Engineer: The target is SufR, the iron-sulfur cluster biosynthesis transcriptional regulator from Cyanobacteriota.

Target sequence: MESTTGIVASSTTKEEILRYLVRRAGATAQEIAGDFEISAQAVRRHLKDLEEEGLVQFQMVRGGMGRPQHTYELTARGRSRLPAGYDRLAVGLLGSLLGTLPPEQAEQVLHKHWQDKGEAYARLLGAAPLGDRLARLAGLRREEGYVVAWQMGADGAGLYTEFNCAIARVAESFPGVCGHELTMFGAALPDCEVTRTHWTMGGDPRCGYRMVPR

Starting nanobody, numbered sequentially: QVQLVESGGGVVQPGRSLRLSCAASGSISSIIMMGWYRQAPGKQRELVASIVTADGYTNYADSVKGRFTISRDNSKNTMYLQMNSLKPEDTAVYYCYAYTLEVADDEWVLGNDYWGQGTQVTVSS

Folding the sequences together gives this model.
């Protein structure tokens, strides 16, 4: 069954096919069609389009006796086109929980999460000099998808900037969420005073921090 | 203040290579990241590649991964973009970029953007 607004539904359906393939080692058109409200024929059409865009590829896999089947998988380009599917689920679920809870309880949940995350970073960073800890922290944040630049200043303070916001969609609905990253960095560097230098809510597209040893 | 001067642009055929250079001068110790942006006619300026001063970490736009390489020569304060396997869609003005963090009055830290004048890269037969 195909959508009555094919162009818009095709774009949405193509995105859903890409997200389906992110989570699986590969799939046939029949397997994909089993999870969607469209025919296997429509799925093959979308897969052909995605292949022409360089986002998927197929391999011939023997499906038992005799006849090989096309098993589709993402290319490197296709994998990088979409964020990991769990990020979207996590943001949506968090938004639902925060929209349901009384504000005081929502704040307690956010504080605990970010405090715990900062404390976990502190354990990973250890007691090394601040510069070494910032290098390690930048590595950890980059693994989480942040674009990070940092430097030690001549005064011994750390200067640290993240150029993207992983929780921007949640922050649009729950503005207090942005304050908790400052809490997290403070917990990650318990021997430092951590202050914001610039942030998205202050009109800058980036979030910057100054980290001064006590 | 930081001054950025690009060179190396030109007209090339598809599949060929170019190397862009960007020399930085002035308050270069305040630079924490350098990079290349590009802007095709009628489009917004987009990040192509960046390199972090402190640890050399590099980042690339998906459209150029595997074809372009950003690097830095600290002895010359010069950043390079090696552009291989050029395609017509790489046609754009390429801008050198630097991001600095500087101390302001009352110990506030300011993030500043610096841009070069741009160098044209044209990929056509």
């Amino acid at each position: 069954m195909e959508s009555t607004t094919g162009i818009v539904a095709s774009s949405t359906t193509k995105e859903e096919i890409l997200r389906y393939l992110v989570r699986r080692a590969g799939a046939t058109a029949q397997e994909i069609a089993g999870d969607f409200e469209i025919s296997a024929q429509a799925v093959r059409r979308h897969l052909k389009d995605l292949e022409e865009e360089g986002l998927v590829q197929f391999q011939m896999v023997r499906g038992g006796m005799g006849r090989p089947q096309h098993t589709y998988e993402l290319t490197a380009r296709g994998r990088s086109r979409l964020p990991a599917g769990y990020d979207r689920l996590a943001v949506g679920l968090l938004g639902s929980l925060l929209g349901t809870l009384p504000p005081e309880q929502a704040e307690q949940v956010l504080h605990k999460h970010w405090q715990d995350k900062g404390e976990a970073y502190a354990r990973l960073l250890g007691a090394a000099p601040l510069g070494d800890r910032l290098a390690r922290l930048a590595g950890l944040r980059r693994e989480e998808g942040y674009v990070v630049a940092w430097q030690m200043g001549a005064d011994g303070a750390g200067l640290y900037t993240e150029f993207n916001c992983a929780i921007a969609r949640v922050a649009e609905s729950f503005p207090g969420v942005c304050g908790h990253e400052l809490t997290m960095f403070g917990a990650a560097l318990p021997d430092c005073e951590v202050t914001r230098t610039h942030w998205t809510m202050g009109g800058d597209p980036r979030c910057g921090y100054r980290m001064v040893p006590r | 203040q930081v001054q950025l001067v690009e060179s190396g642009g030109g007209v090339v055929q598809p599949g060929r290579s170019l190397r862009l250079s960007c020399a930085a001068s002035g308050s270069i110790s305040s630079i924490i990241m350098m990079g290349w942006y590009r802007q095709a006619p009628g489009k917004q300026r987009e990040l192509v590649a960046s390199i972090v001063t402190a640890d050399g970490y590099t980042n690339y736009a998906d459209s150029v991964k595997g074809r372009f390489t950003i690097s830095r020569d600290n002895s010359k304060n010069t950043m390079y973009l090696q552009m291989n396997s050029l395609k017509p869609e790489d046609t754009a003005v390429y801008y050198c970029y630097a991001y600095t963090l500087e101390v302001a009055d009352d110990e506030w830290v300011l993030g500043n953007d610096y841009w070069g004048q741009g160098t044209q890269v044209t990929v056509s037969s």

Analyst: Every structure and binding effect discussed here is computed, not measured.

Engineer: What does Asp113Pro, in the nanobody's CDR3, do?

Analyst: It is predicted to impair binding. Asp113 forms a salt bridge with the target's Arg206, whereas the proline variant has no reliable pose. Proline removes the negative charge and restricts the backbone, and either could be responsible.

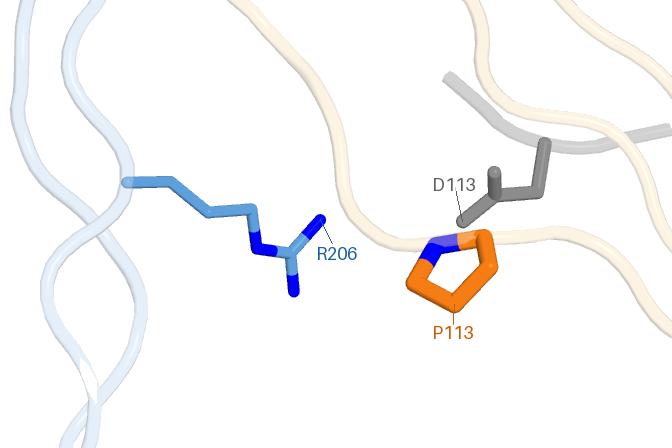
Asp113Pro beside Arg206, with the old side chain gray, the new one orange and target residues blue, as in all the close-ups. Here and below, any dashes link polar atoms that lie close in one sampled model; the text goes by what most predictions agree on, which may be fewer bonds.

Engineer: And Tyr57Phe, in CDR2?

Analyst: Predicted binding is essentially unchanged. Tyr57 rests against the target's Arg142, and phenylalanine does the same, which suggests that the ring supplies the contact and the hydroxyl adds little. The starting sequence remains the working design.

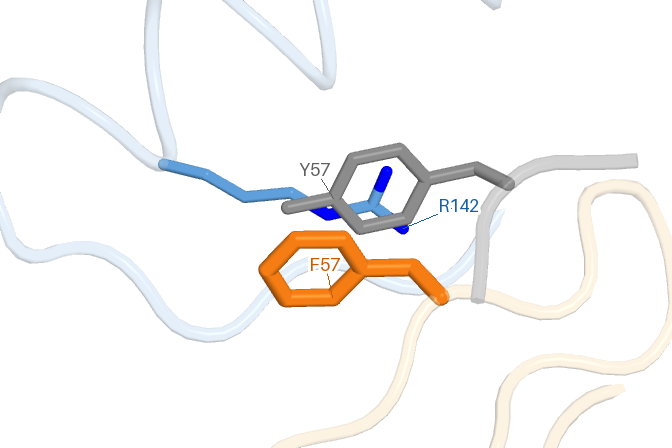
Tyr57Phe with the target's Arg142.

Engineer: What about Tyr57Lys at the same position?

Analyst: The modelled interface deteriorates. The ring that lies against the target's Arg142 is gone, and the nanobody can no longer be placed with confidence. A flexible, positively charged side chain is probably a poor neighbor for arginine.

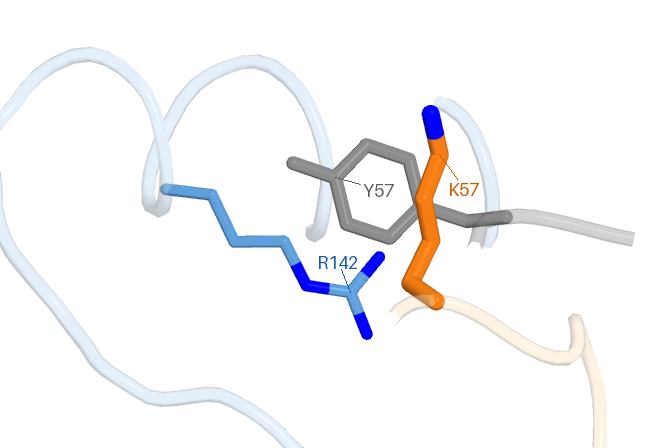
Tyr57Lys next to the target's Arg142.

Engineer: How do Glu107Gly and Val109Leu fare together in CDR3?

Analyst: The pair comes out behind in the prediction. Glu107 only grazes the target's Arg210, while Val109 sits against Leu159, Thr197 and Arg210. The variant's pose is uncertain. Leucine may fit that surface less well, or glycine may loosen the loop, but the effects cannot be separated.

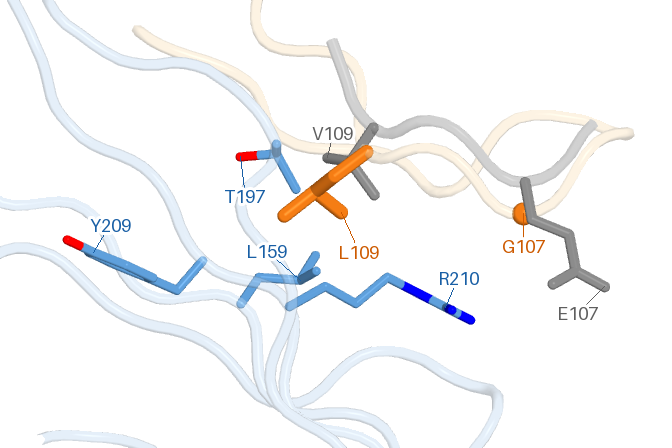
Glu107Gly and Val109Leu, overlaid on the earlier pose, near the target's Leu159, Thr197, Tyr209 and Arg210.

Engineer: Back in CDR2, what happens with Tyr57Glu?

Analyst: Predicted binding is reduced. Glutamate could in principle pair with the target's Arg142, but no dependable pose emerges. Since both charges do poorly and phenylalanine is tolerated, the likely requirement is a flat aromatic face for the arginine to lie on.

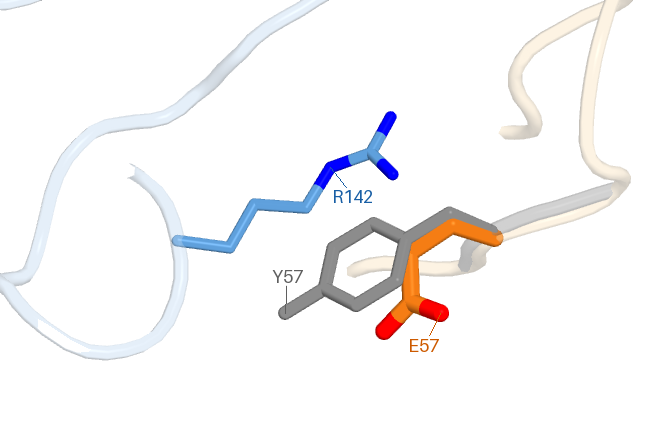
Tyr57Glu, overlaid on the earlier pose, beside the target's Arg142.

Engineer: Suppose Ile32Phe in CDR1 is combined with Val52Tyr in CDR2.

Analyst: That combination is computed to be unfavorable. Both original residues touch the target's Ala149, and Ile32 also meets Gln151. With the aromatic replacements, the binding arrangement is unresolved. The rings may crowd this strand of the target, though neither can be blamed individually.

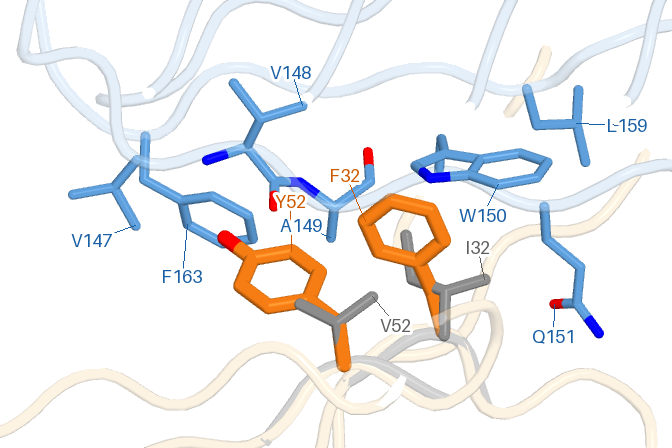
Ile32Phe and Val52Tyr, overlaid on the earlier pose, by the target's Val147 to Gln151, Leu159 and Phe163.

Engineer: What is the effect of Tyr97Arg, at the base of CDR3?

Analyst: This variant falls behind in the prediction. Tyr97 hydrogen-bonds to the target's Arg206, and its replacement leaves no trustworthy pose. Arginine cannot accept that hydrogen bond through its side chain, and it would probably repel Arg206.

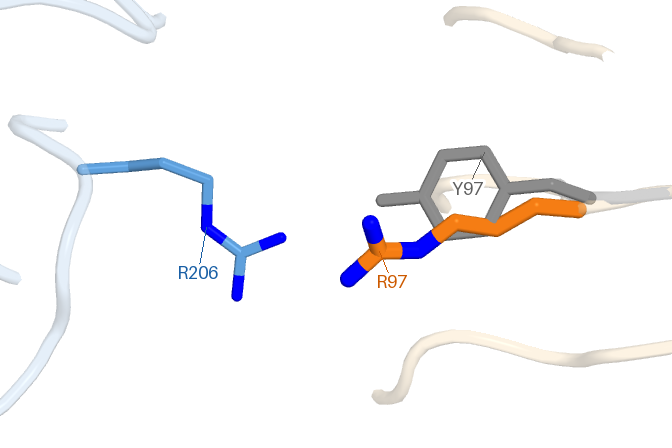
Tyr97Arg, overlaid on the earlier pose, with the target's Arg206.

Engineer: And Tyr99Asp, further along that loop?

Analyst: It is predicted to impair binding. Tyr99 spreads across the target's Thr161, Phe163 and Arg206, while the aspartate variant has no settled placement. A short, charged side chain presumably cannot replace that broad contact, even with an arginine nearby.

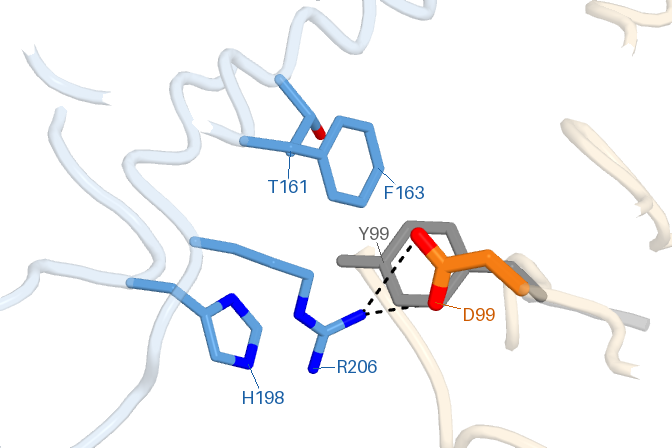
Tyr99Asp among the target's Thr161, Phe163, His198 and Arg206.

Engineer: What does Gly111Ala do in CDR3?

Analyst: The modelled interface improves. Glycine hardly reaches the target's His198, but alanine packs against it, and the nanobody's Tyr99 gains a hydrogen bond to the target's Thr161. The added methyl group may both fill a small gap and steady the loop. Ala111 enters the working design.

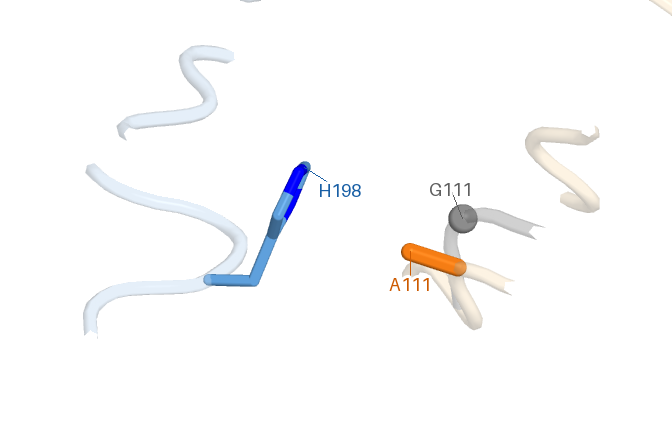
Gly111Ala beside the target's His198.

Engineer: With that in place, how does Ile32Leu do in CDR1?

Analyst: It comes out ahead in the prediction. Ile32 at this stage touches the target's Ala149, Trp150 and Gln151, and leucine keeps these while also reaching Leu159. The nanobody shifts, so that its Ile31 backbone hydrogen-bonds to the target's Gln151 and its Leu101 meets His198. The side chains are the same size, so leucine's branching, further from the backbone, probably suits the surface better. Leu32 is carried forward.

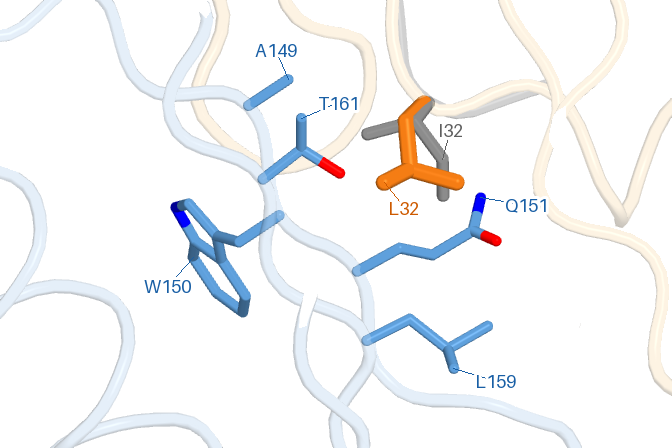
Ile32Leu, with the old binder overlaid on the new pose, near the target's Ala149, Trp150, Gln151, Leu159 and Thr161.

Engineer: What about its neighbor, with Met33Trp?

Analyst: Predicted binding is sharply reduced. Met33 lies against the target's Phe163, and with tryptophan there is no convincing pose. Methionine is slender and can bend to fit, whereas a rigid indole is probably too bulky for the space.

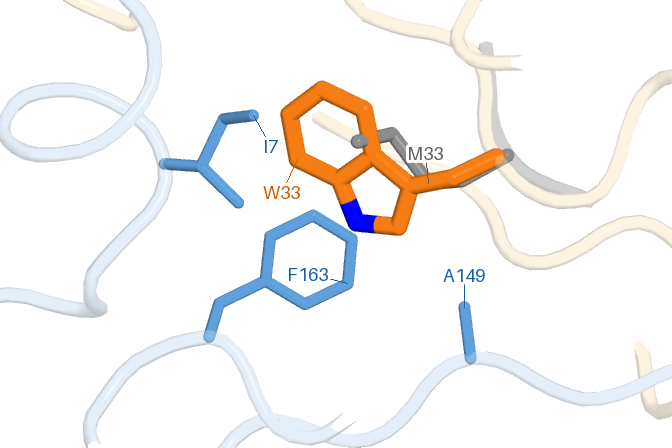
Met33Trp, overlaid on the earlier pose, with the target's Ile7, Ala149 and Phe163.

Engineer: How does Ala54Asp fare in CDR2?

Analyst: The modelled interface deteriorates severely. Ala54 nestles against the target's Trp150, and the aspartate variant cannot be positioned reliably. A larger, charged group would likely be costly to bury at that close nonpolar contact.

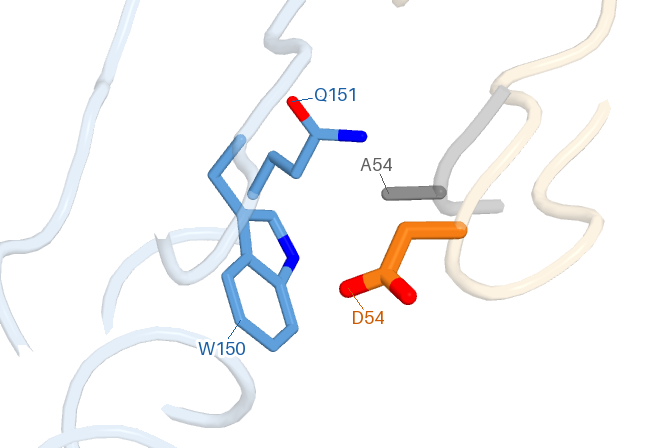
Ala54Asp beside the target's Trp150 and Gln151.

Engineer: And Ile28Thr, in CDR1?

Analyst: Predicted binding stays about level. Neither residue makes a lasting contact with the target. The pose moves and the nanobody's Leu101 loses its contact with the target's His198, at no evident cost. The working design keeps Ile28.

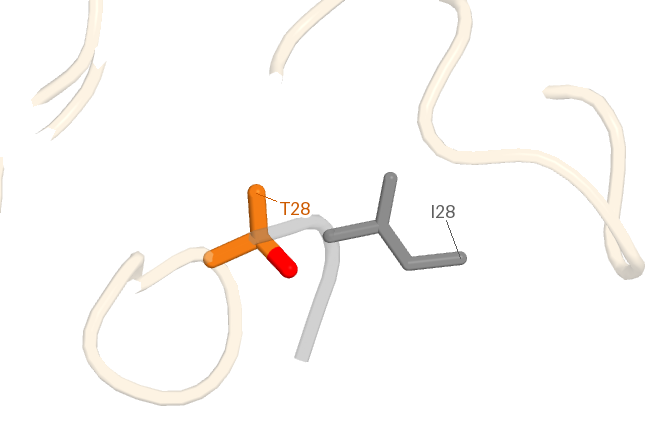
Ile28Thr, with no target residue close enough to be drawn.

Engineer: What happens when Ser30Phe and Met33Ile are made together in that loop?

Analyst: They come out far behind in the prediction. Position 30 only brushes the target's Gln151 with either residue, and Ile33 touches Phe163 as methionine does. The pose shifts, but these contacts do not explain so large a drop, and it cannot be assigned to either substitution.

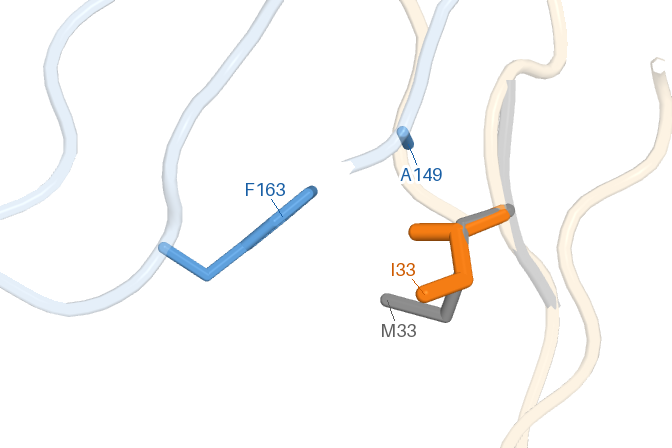
Met33Ile, with the old binder overlaid on the new pose, near the target's Ala149 and Phe163.

Engineer: What about Ala54Gly in CDR2 with Tyr99Phe in CDR3?

Analyst: This pair is computed to be strongly unfavorable. Glycine gives up most of alanine's contact with the target's Trp150. Phe99 still covers the target's Thr161, Phe163 and Arg206, but lacks the hydrogen bonds that Tyr99 now makes to Thr161 and His198.

The pose also moves: the nanobody's Ile31 loses its backbone bond to Gln151, its Leu32 leaves Leu159, and its Asp55 stops packing against Trp150. The missing methyl and hydroxyl could each contribute, in unknown proportions.

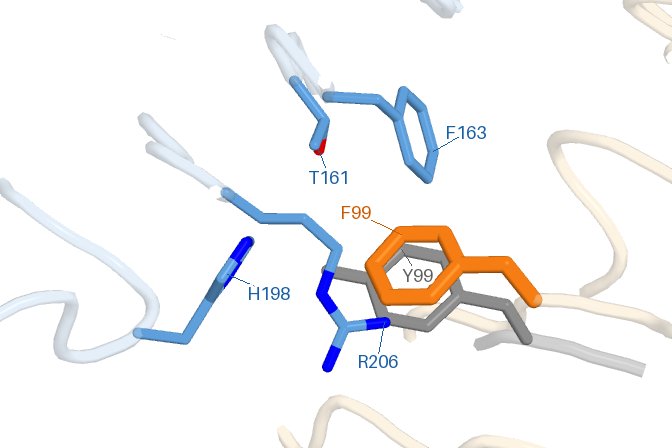
Tyr99Phe with the target's Thr161, Phe163, His198 and Arg206.

Engineer: How do Ala54Ser and Asp55Glu do together in CDR2?

Analyst: They are predicted to impair binding greatly. Ala54 and Asp55 both lie against the target's Trp150, and Asp55 also hydrogen-bonds to it and forms a salt bridge with Arg142. The variant has no clear pose. Glutamate keeps the charge but may be too long for this geometry, and serine makes a nonpolar contact polar. Either could account for the result.

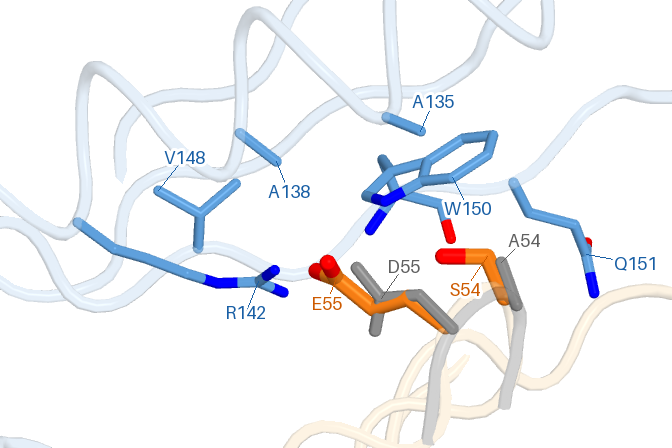
Ala54Ser and Asp55Glu, overlaid on the earlier pose, near the target's Ala135, Ala138, Arg142, Val148, Trp150 and Gln151.

Engineer: What does Ala111Gly do, returning that CDR3 position to its starting residue?

Analyst: Predicted binding is reduced. Alanine packs against the target's His198, whereas glycine only skims His198 and Arg206. As the pose shifts, the nanobody's Ile31 and Leu32 lose their hold on the target's Gln151, and its Leu101 parts from His198. The methyl group therefore seems to help seat the whole nanobody, even with Leu32 present. Ala111 stays.

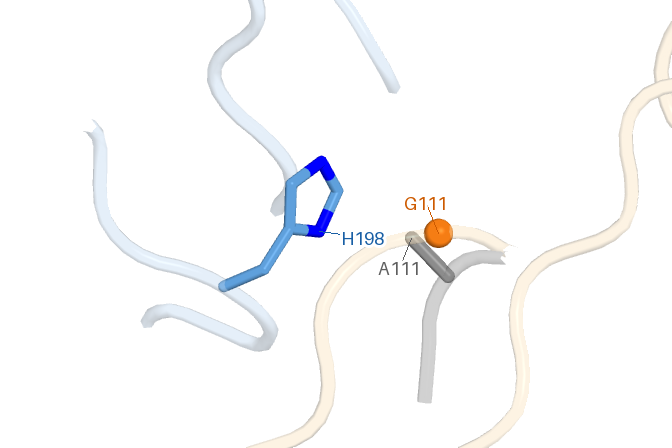
Ala111Gly, with the old binder overlaid on the new pose, beside the target's His198.

Engineer: And Tyr57Trp in CDR2 with Leu101Met in CDR3?

Analyst: Predicted binding is improved. Trp57 keeps the contact with the target's Arg142 and extends to Val147, consistent with the apparent preference for an aromatic face here. Met101 stays on the target's Leu159 and trades His198 for Thr197. The pose adjusts, and the nanobody's Val109 regains contact with the target's Arg210. Neither substitution appears alone, so the gain belongs to the pair, and both join the working design.

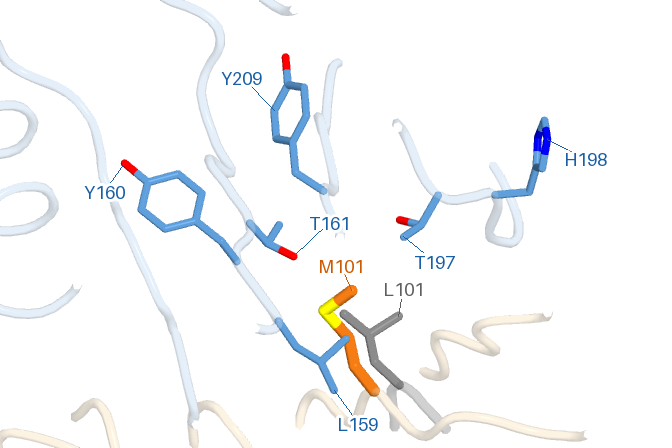
Leu101Met among the target's Leu159, Tyr160, Thr161, Thr197, His198 and Tyr209.

Engineer: Which design is best overall?

Analyst: The one carrying Ile32Leu, Tyr57Trp, Leu101Met and Gly111Ala. It comes out far ahead of the start in the prediction, with a confidently modelled interface.

Its sequence is: QVQLVESGGGVVQPGRSLRLSCAASGSISSILMMGWYRQAPGKQRELVASIVTADGWTNYADSVKGRFTISRDNSKNTMYLQMNSLKPEDTAVYYCYAYTMEVADDEWVLANDYWGQGTQVTVSS

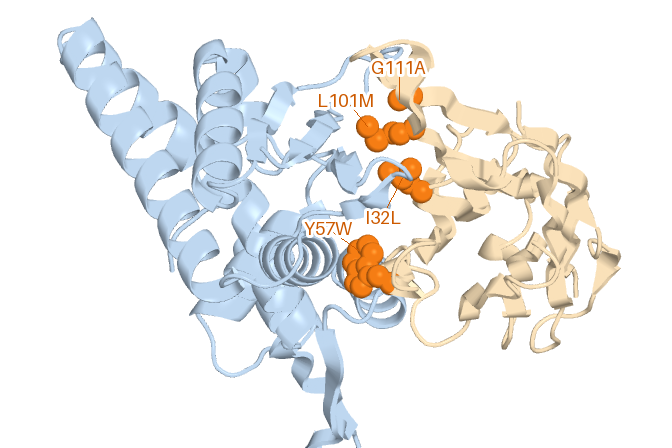
The whole final complex, with the target pale blue, the nanobody pale orange and the side chains that differ from the start as orange spheres.

Engineer: What does this target want from a binder?

Analyst: The predictions favor closely fitted nonpolar side chains along its strands, with polar partners for its arginines. In CDR1, that means leucine at 32 against the target's Ala149 to Gln151 and Leu159, and methionine at 33 against Phe163. The backbones of the nanobody's Ser29 and Ile31 hydrogen-bond to Gln151.

In CDR2, they favor Val52 on the target's Ala149, a small Ala54 on Trp150, and Asp55 linking Trp150 and Arg142. Position 57 suits an aromatic ring against Arg142, with tryptophan in the best design.

In CDR3, Tyr97 and Asp113 engage the target's Arg206, while Tyr99 covers Thr161, Phe163 and Arg206 and hydrogen-bonds to Thr161. Met101 and Val109 lie over Leu159 and Thr197. Alanine is favored over glycine at 111, although its His198 contact is not evident in the final model. In the framework, Asp62 pairs with the target's Arg81, and Glu89 sits near the like-charged Glu52, but no variant tests either.

The predictions argue against lysine or glutamate at nanobody position 57, aspartate at 54 or 99, arginine at 97, proline at 113 and tryptophan at 33. Aromatic rings at 32 and 52 together also fare poorly. A nearby opposite charge is not enough to justify giving up a ring, and the favored substitutions all maintain or extend nonpolar packing.